# Side-chain substitutions in a minibinder against a DUF6974 protein

The starting design is a 76-residue minibinder that rests its third and fourth helices against a DUF6974 domain-containing protein from Alphaproteobacteria. All structures and binding outcomes here come from computation, and none has been measured.

Target sequence: MDIKAILMTYNTFTFKTEAQMLLFKRIWEDNGTALFDKIKKKGCTRFCLNQIWNVKGTFKMSILFEYESPTSFKQCQNELENFTKNLMKELQAADPVIEASRNIVLQDLRV

Starting binder: SELEKLIEKNEKIAEEIIKEAKENEELSESQIKKAAKFLIDLPLGNFSLILIMQKVIFNMSTKQFLAVIEEIKKMQ

Backbone model:
């Protein structure tokens, strides 16, 4: 059966300092695999943590999540909420400005 | 602060939507439009605002959320 993303979230995070960006990176590197292991069972099909390299003079990262369906997206929200709540103090210390999008996937071509 | 006021405003609206979702098996057309507009307009600029979105979505039934998503598609 062909599995493709139907809904995708893309969040960009801008940090005031390199140290805050590195803290955010570490939070996700330390905890992201365990989160993904839980939500892939509920229809999350991809997690991607990115450092944005082509915006001069800024400290930026992005996070992409892909989901099989709006139902999968909804089913993952409890685990995403738990992740955010459990790490809230660390996430607040990183203190990003967040630009978030929630996207209906119109075309998903994979190898 | 302006951020605290924004969070409080959206928490109040979120609580109304959650109450409507819990009191009804199905949302009315106006309730669906209200929830759809809220999710479209919610400024997701920090983690507190993201938690509000997550709480609203979590507390809807799957059927209710699918109806809201179809309305969001129409509002594109």
């Amino acid at each position: 059966m062909d599995i493709k993303a139907i809904l995708m979230t893309y969040n960009t995070f801008t940090f005031k300092t390199e140290a805050q960006m590195l803290l955010f990176k570490r939070i996700w590197e330390d905890n992201g695999t365990a989160l993904f292991d839980k939500i892939k069972k509920k229809g999350c099909t991809r997690f991607c943590l990115n450092q944005i390299w082509n915006v001069k003079g800024t400290f930026k990262m992005s996070i992409l999540f892909e989901y099989e369906s709006p139902t999968s997206f909804k089913q993952c929200q409890n685990e995403l909420e738990n992740f955010t709540k459990n790490l809230m103090k660390e996430l607040q210390a990183a203190d990003p400005v967040i630009e978030a999008s929630r996207n209906i996937v119109l075309q998903d071509l994979r190898v | 602060s302006e951020l605290e006021k924004l969070i409080e405003k959206n928490e109040k609206i979120a609580e109304e939507i959650i109450k409507e979702a819990k009191e009804n098996e199905e949302l009315s057309e106006s309730q669906i439009k209200k929830a759809a507009k809220f999710l479209i307009d919610l400024p997701l600029g920090n983690f507190s605002l993201i938690l509000i979105m997550q709480k609203v979505i979590f507390n809807m039934s799957t059927k209710q959320f699918l109806a809201v998503i179809e309305e969001i598609k129409k509002m594109q």

On binder helix 3, F47 sits among the target's F13, T84, M88, L91, P96 and I98, a largely nonpolar group. Binder residues L51, Q54, I57 and F58 follow the helical stretch of the target between F73 and M88. Binder helix 4 covers the area around target P70 and reaches target I104. This design is the first baseline, and a variant replaces the baseline only when it is predicted to be better.

## Trial 1: Q54M

Binder Q54, on helix 3, lies against target L80 and E81. What happens when methionine replaces it?

Result: The variant is expected to be a weaker binder, and the baseline stays. No reliable bound arrangement emerges, so its contacts are unknown. Methionine has a similar length but no amide, which suggests that the polar tip of glutamine matters here.

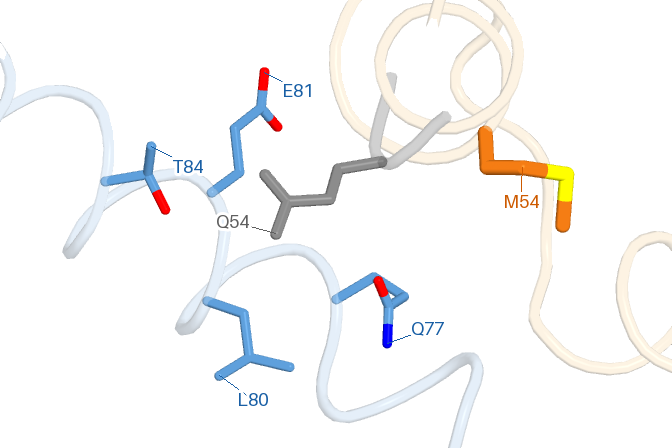
Q54M laid onto the baseline pose near target Q77, L80, E81 and T84, with the old side chain gray, the new one orange and target residues blue. The close-ups each come from a single predicted structure, whose polar contacts are dashed; the text goes by what most predictions agree on, which may be fewer bonds.

## Trial 2: L44V/Q54E

Binder L44 touches target A100 from a loop, while Q54 meets target L80 and E81. How does a shorter residue at 44 fare alongside an acid at 54?

Result: The calculation disfavors the pair, and it is dropped. The binder cannot be placed with confidence. Repulsion between E54 and target E81 is plausible, though valine may also reach the target less well.

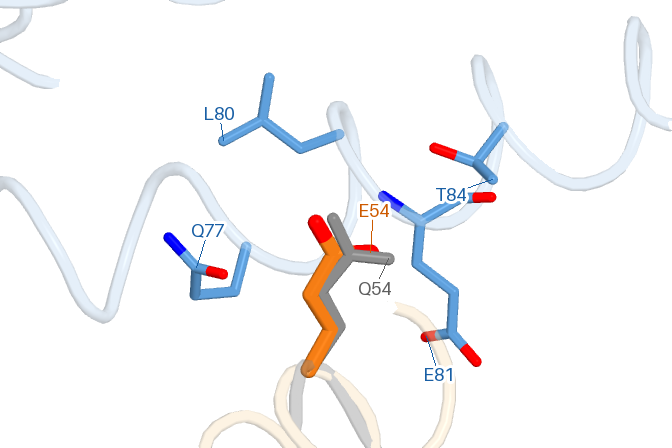
Q54E laid onto the baseline pose, beside target Q77, L80, E81 and T84.

## Trial 3: L51Y/T62R

On helix 3, binder L51 nestles among target E81, T84, K85 and M88. On helix 4, T62 touches target T71. Do larger side chains suit these sites?

Result: Weaker binding is expected, so neither substitution is kept. The model gives no dependable pose. Tyrosine may crowd the space that leucine fills, but its effect cannot be separated from that of the arginine.

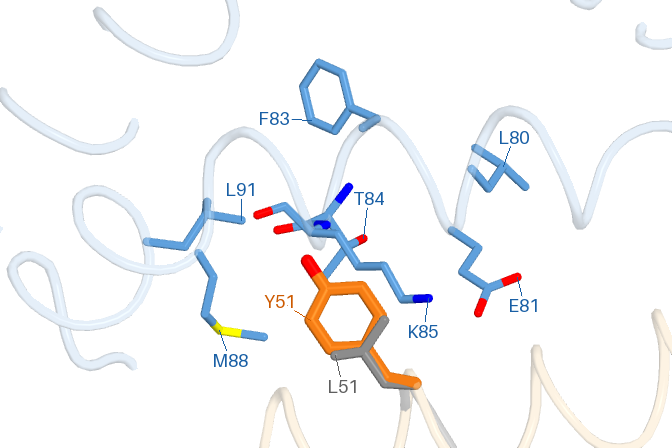
L51Y overlaid on the baseline pose, with nearby target residues including E81, T84, K85 and M88.

## Trial 4: K55S/F65D

Binder K55, on helix 3, only grazes target E81, whereas F65, on helix 4, lies against target P70, F73 and K74. What follows from serine at 55 and aspartate at 65?

Result: This variant is disfavored by the calculation and set aside, with its position on the target uncertain. A likely cost is the exchange of an aromatic ring for a small charged group beside target P70 and F73. Losing a positive charge near target E81 could contribute too.

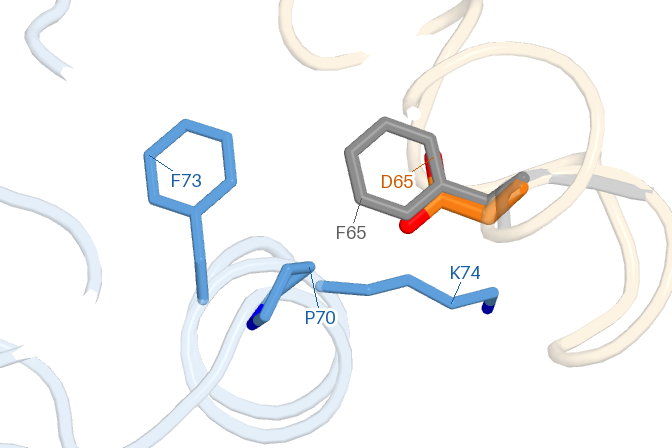
F65D laid onto the baseline pose, facing target P70, F73 and K74.

## Trial 5: L44R/F65T

Binder L44, next to target A100, becomes arginine, and F65, over target P70, F73 and K74, becomes threonine. How does this combination compare?

Result: It is expected to be a weaker binder, leaving the starting design as the baseline. There is no trustworthy complex to inspect. Both substitutions replace a hydrophobic side chain with a more polar one, and either could be responsible.

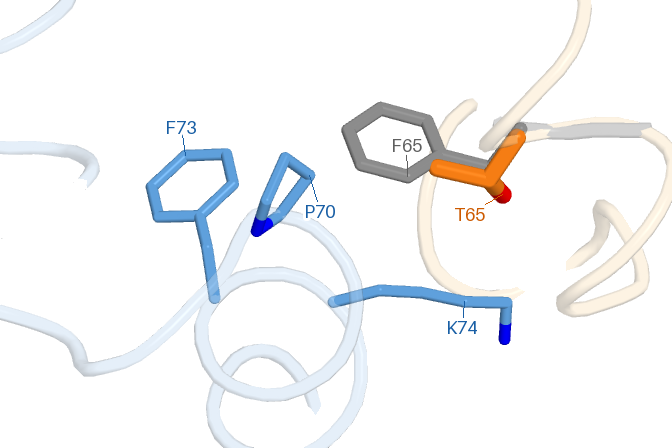
F65T overlaid on the baseline pose, with target P70, F73 and K74.

## Trial 6: F58S

Binder F58, on helix 3, rests on target N78. What is the effect of exchanging its ring for the small hydroxyl side chain of serine?

Result: The variant is expected to be a far stronger binder, and F58S enters the baseline. S58 hydrogen-bonds to target E81 and to the backbone of target Q77 and N78, while its own backbone bonds to target K74. Nearby, binder Q54 gains a hydrogen bond to target T84, and the backbone of binder I57 gains one to target K74. This polar patch seems to suit a small hydrogen-bonding residue, which may also let the helix settle more snugly.

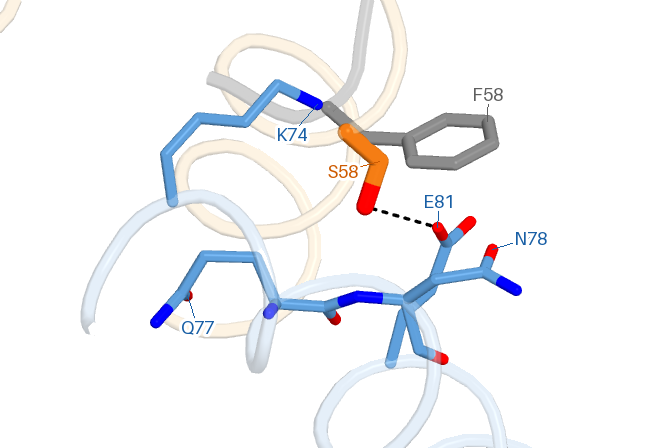
F58S with target K74, Q77, N78 and E81.

## Trial 7: G45K

Binder G45 sits in a loop and shares a backbone-to-backbone hydrogen bond with target I98, a strand residue. What does adding a lysine side chain do?

Result: Predicted binding is about the same, and the baseline keeps glycine. K45 makes the same bond to target I98. Since that contact uses only main-chain atoms, it probably depends little on this change of side chain.

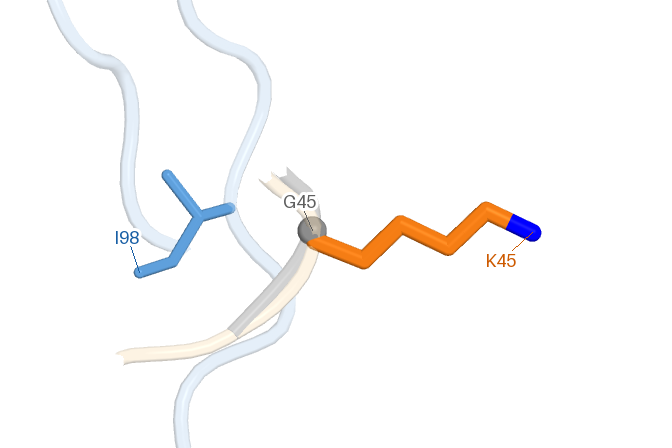
G45K beside target I98.

## Trial 8: Q54S/F65D

Binder Q54 now hydrogen-bonds to target T84 as well as touching L80 and E81, and binder F65 still covers target P70, F73 and K74. How do serine and aspartate perform in their places?

Result: The calculation strongly disfavors the pair, which is discarded. No convincing pose is found. Serine may be too short to stand in for glutamine, and aspartate lacks the ring's nonpolar surface, but the share of each in the loss is unknown.

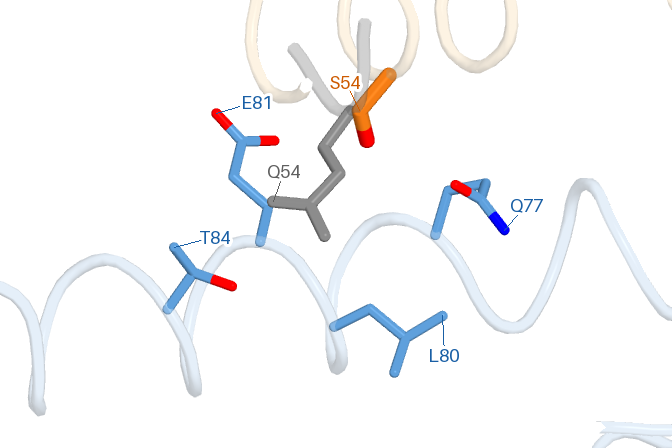
Q54S with target Q77, L80, E81 and T84.

## Trial 9: L51I

Binder L51 contacts target E81, T84, K85 and M88. Isoleucine has the same atoms but branches closer to the backbone. How does it compare?

Result: The variant is expected to be a weaker binder, so leucine stays. I51 still meets target T84, K85 and M88 but no longer E81. Binder F47 loses a contact it had with target F24, and the hydrogen bonds from binder Q54 to target T84 and from binder I57 to target K74 disappear. The different branching may shift how the whole helix sits.

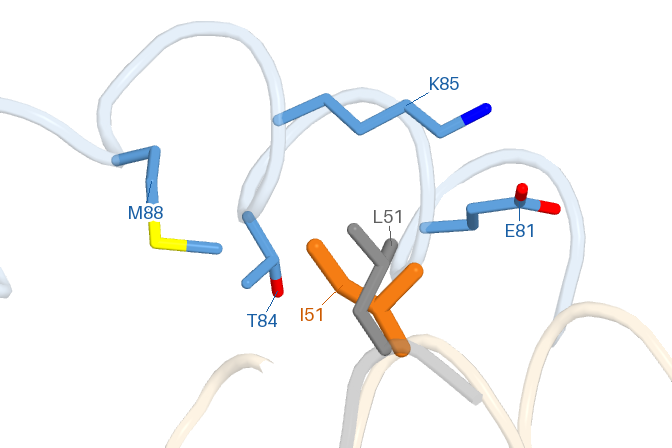
L51I among target E81, T84, K85 and M88.

## Trial 10: N46S

Binder N46, in the loop before helix 3, makes only glancing contact with target I98. What happens with serine here?

Result: The calculation shows no real preference, and the baseline is unchanged. S46 likewise just brushes target I98, consistent with a peripheral position. The backbone hydrogen bonds from binder G45 to target I98 and from binder I57 to target K74 are lost, so the contacts do not fully explain the even outcome.

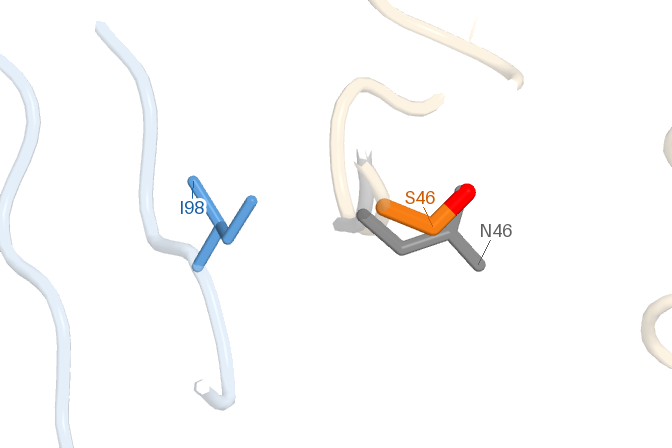
N46S near target I98.

## Trial 11: L44F

In the current baseline, binder L44 leans on target A100 and R102, both strand residues. How does an aromatic ring fare at this loop position?

Result: Phenylalanine is disfavored by the calculation and is not carried forward. It touches the same target residues, but the backbones of binder I57 and S58 lose their hydrogen bonds to target K74. Accommodating the ring may displace helix 3 without providing any new partner.

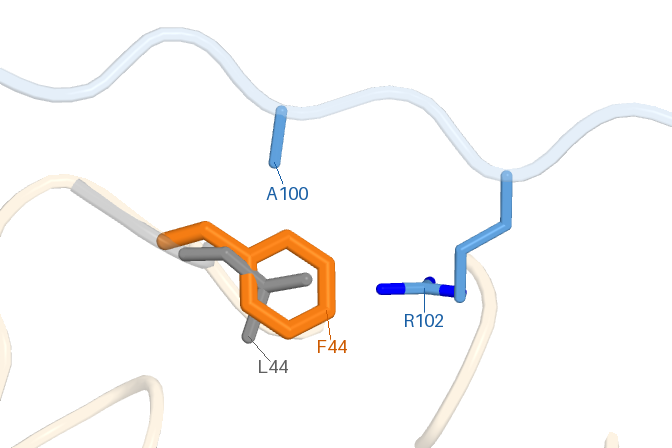
L44F against target A100 and R102.

## Trial 12: I50W

Binder I50, on helix 3, touches target I98. What comes of placing the much larger tryptophan there?

Result: A weaker binder is expected, and I50 is retained. W50 reaches target N11 and F13 in addition to I98, yet the backbone bonds from binder G45 to target I98 and from binder I57 to target K74 are lost. The same bonds vanish with N46S at no clear cost, so they are not a sufficient explanation. The bulky ring may simply fit poorly.

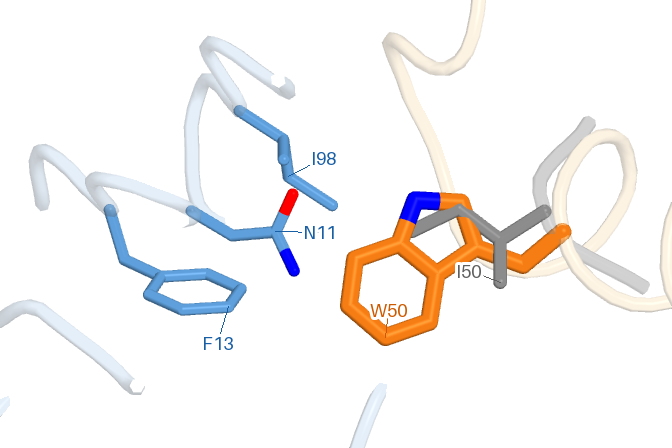
I50W with target N11, F13 and I98.

## Trial 13: S58G/M60Q

Binder S58 hydrogen-bonds with target K74, Q77, N78 and E81. Binder M60, in the following loop, bonds to target K74 through its backbone. What do glycine at 58 and glutamine at 60 do?

Result: This variant is expected to be a far weaker binder and is rejected. Its placement on the target is unresolved. Glycine removes the hydroxyl and tends to destabilize helices, suggesting that small size alone is not enough at 58, although M60Q may share the blame.

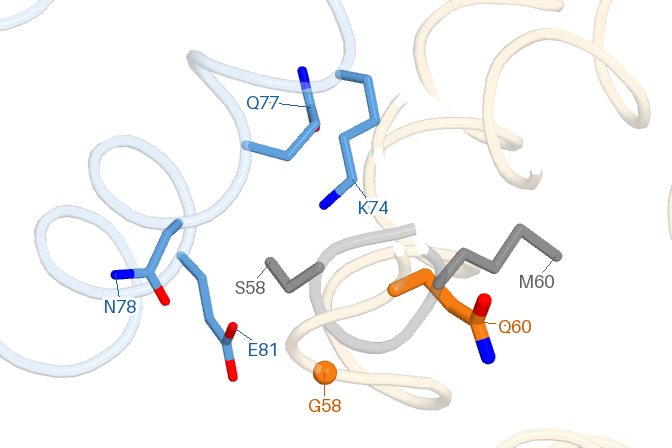
S58G/M60Q laid onto the baseline pose, near target K74, Q77, N78 and E81.

## Trial 14: M53E

Binder M53, on helix 3, lies against target R102. How does the design respond to glutamate at this position?

Result: The calculation favors M53E, which joins F58S in the baseline. E53 forms a salt bridge with target R102. Binder L39 loses a backbone hydrogen bond to that arginine, binder L44 stops touching it, and binder I50 loses contact with target I98. Pairing the opposite charges apparently outweighs these losses.

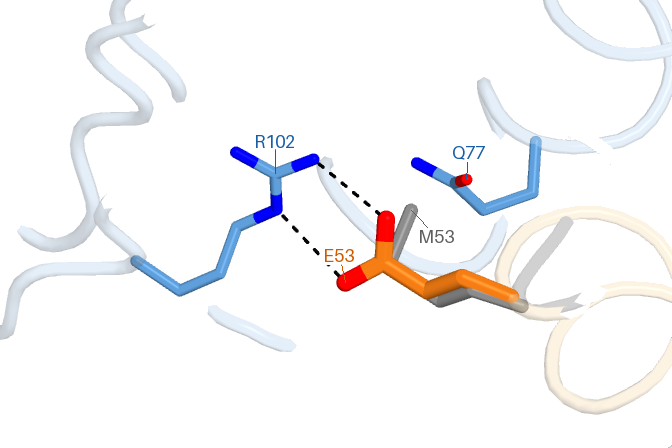
M53E with target Q77 and R102.

## Trial 15: G45K

With E53 in place, binder G45 still bonds to the backbone of target I98. What does lysine at 45 do in this setting?

Result: The variant is expected to bind about as well as the baseline, and glycine remains. The main-chain bond persists with K45, again suggesting that the added side chain contributes little.

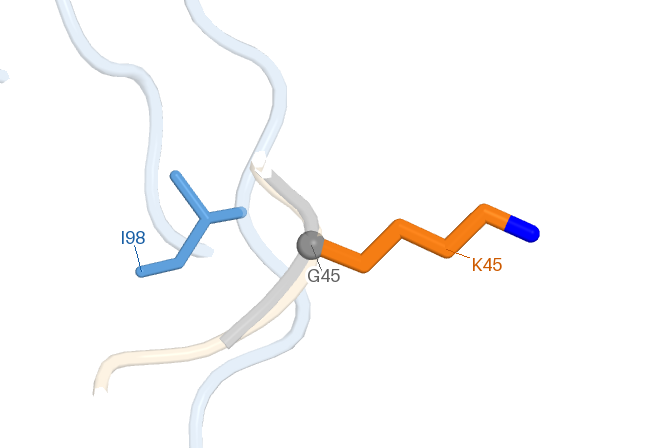
G45K next to target I98.

## Trial 16: I57L/I69F

Binder I57, on helix 3, contacts target F73, K74 and Q77. Binder I69, on helix 4, now only skims target P70. What is the effect of leucine at 57 together with phenylalanine at 69?

Result: The variant is expected to be a stronger binder, and both substitutions are kept. L57 lies against target F73 and Q77 and makes a backbone hydrogen bond to K74. F69 reaches target L7, P70 and I104, and binder S48 gains a hydrogen bond to target Q92. The ring plausibly covers a nonpolar patch that isoleucine leaves open, but neither substitution is tested alone, so the gain belongs to the pair.

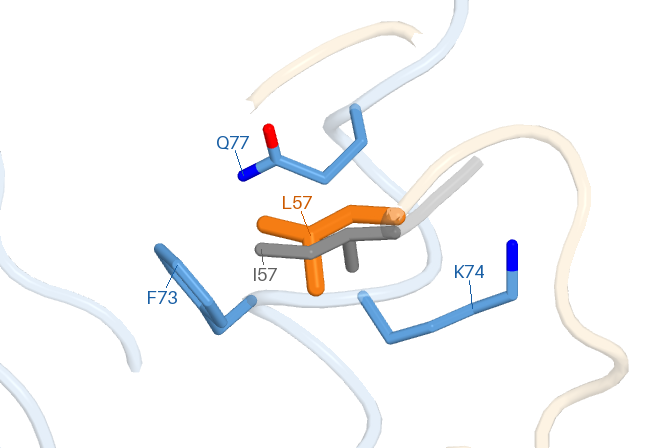
I57L beside target F73, K74 and Q77.

## The best design: M53E/I57L/F58S/I69F

The top-ranked variant in the series is expected to be a far stronger binder than the starting design, and its interface is predicted with confidence.

Final binder: SELEKLIEKNEKIAEEIIKEAKENEELSESQIKKAAKFLIDLPLGNFSLILIEQKVLSNMSTKQFLAVFEEIKKMQ

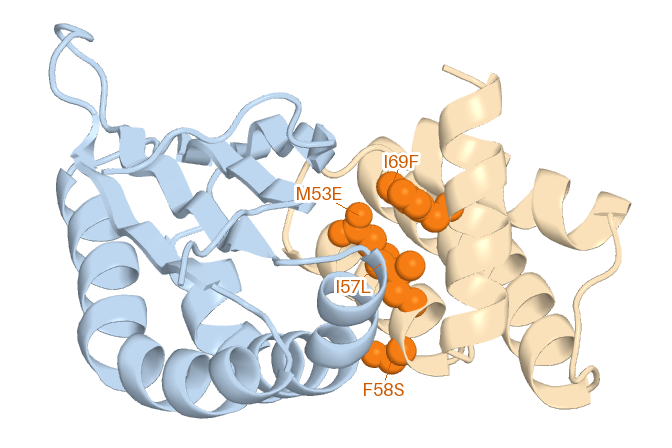
The whole final complex, with the target pale blue, the binder pale orange and the side chains changed by M53E/I57L/F58S/I69F as orange spheres.

## What this target wants from a binder

The predictions favor hydrophobic side chains at both ends of the interface. At one end, binder F47, which is never varied, sits among target F13, F24, M88, L91, P96 and I98, with leucine preferred nearby at binder position 51. At the other, binder F65 and the jointly introduced L57 and F69 cover target L7, P70, F73 and I104.

Between these ends, the predictions favor well-matched polar groups. Serine at binder position 58 gives the largest modelled gain, bonding to the target helix from K74 to E81. Glutamate at 53 pairs with target R102, and glutamine at 54 bonds to target T84. In the binder loop, G45K and N46S make little difference.

The calculation disfavors phenylalanine at binder position 58, methionine at 54, isoleucine at 51 and the bulky rings tried at 44 and 50. Variants with a small polar residue at 65, glutamate or serine at 54, or glycine at 58 are also disfavored, though each carries a second substitution that may contribute.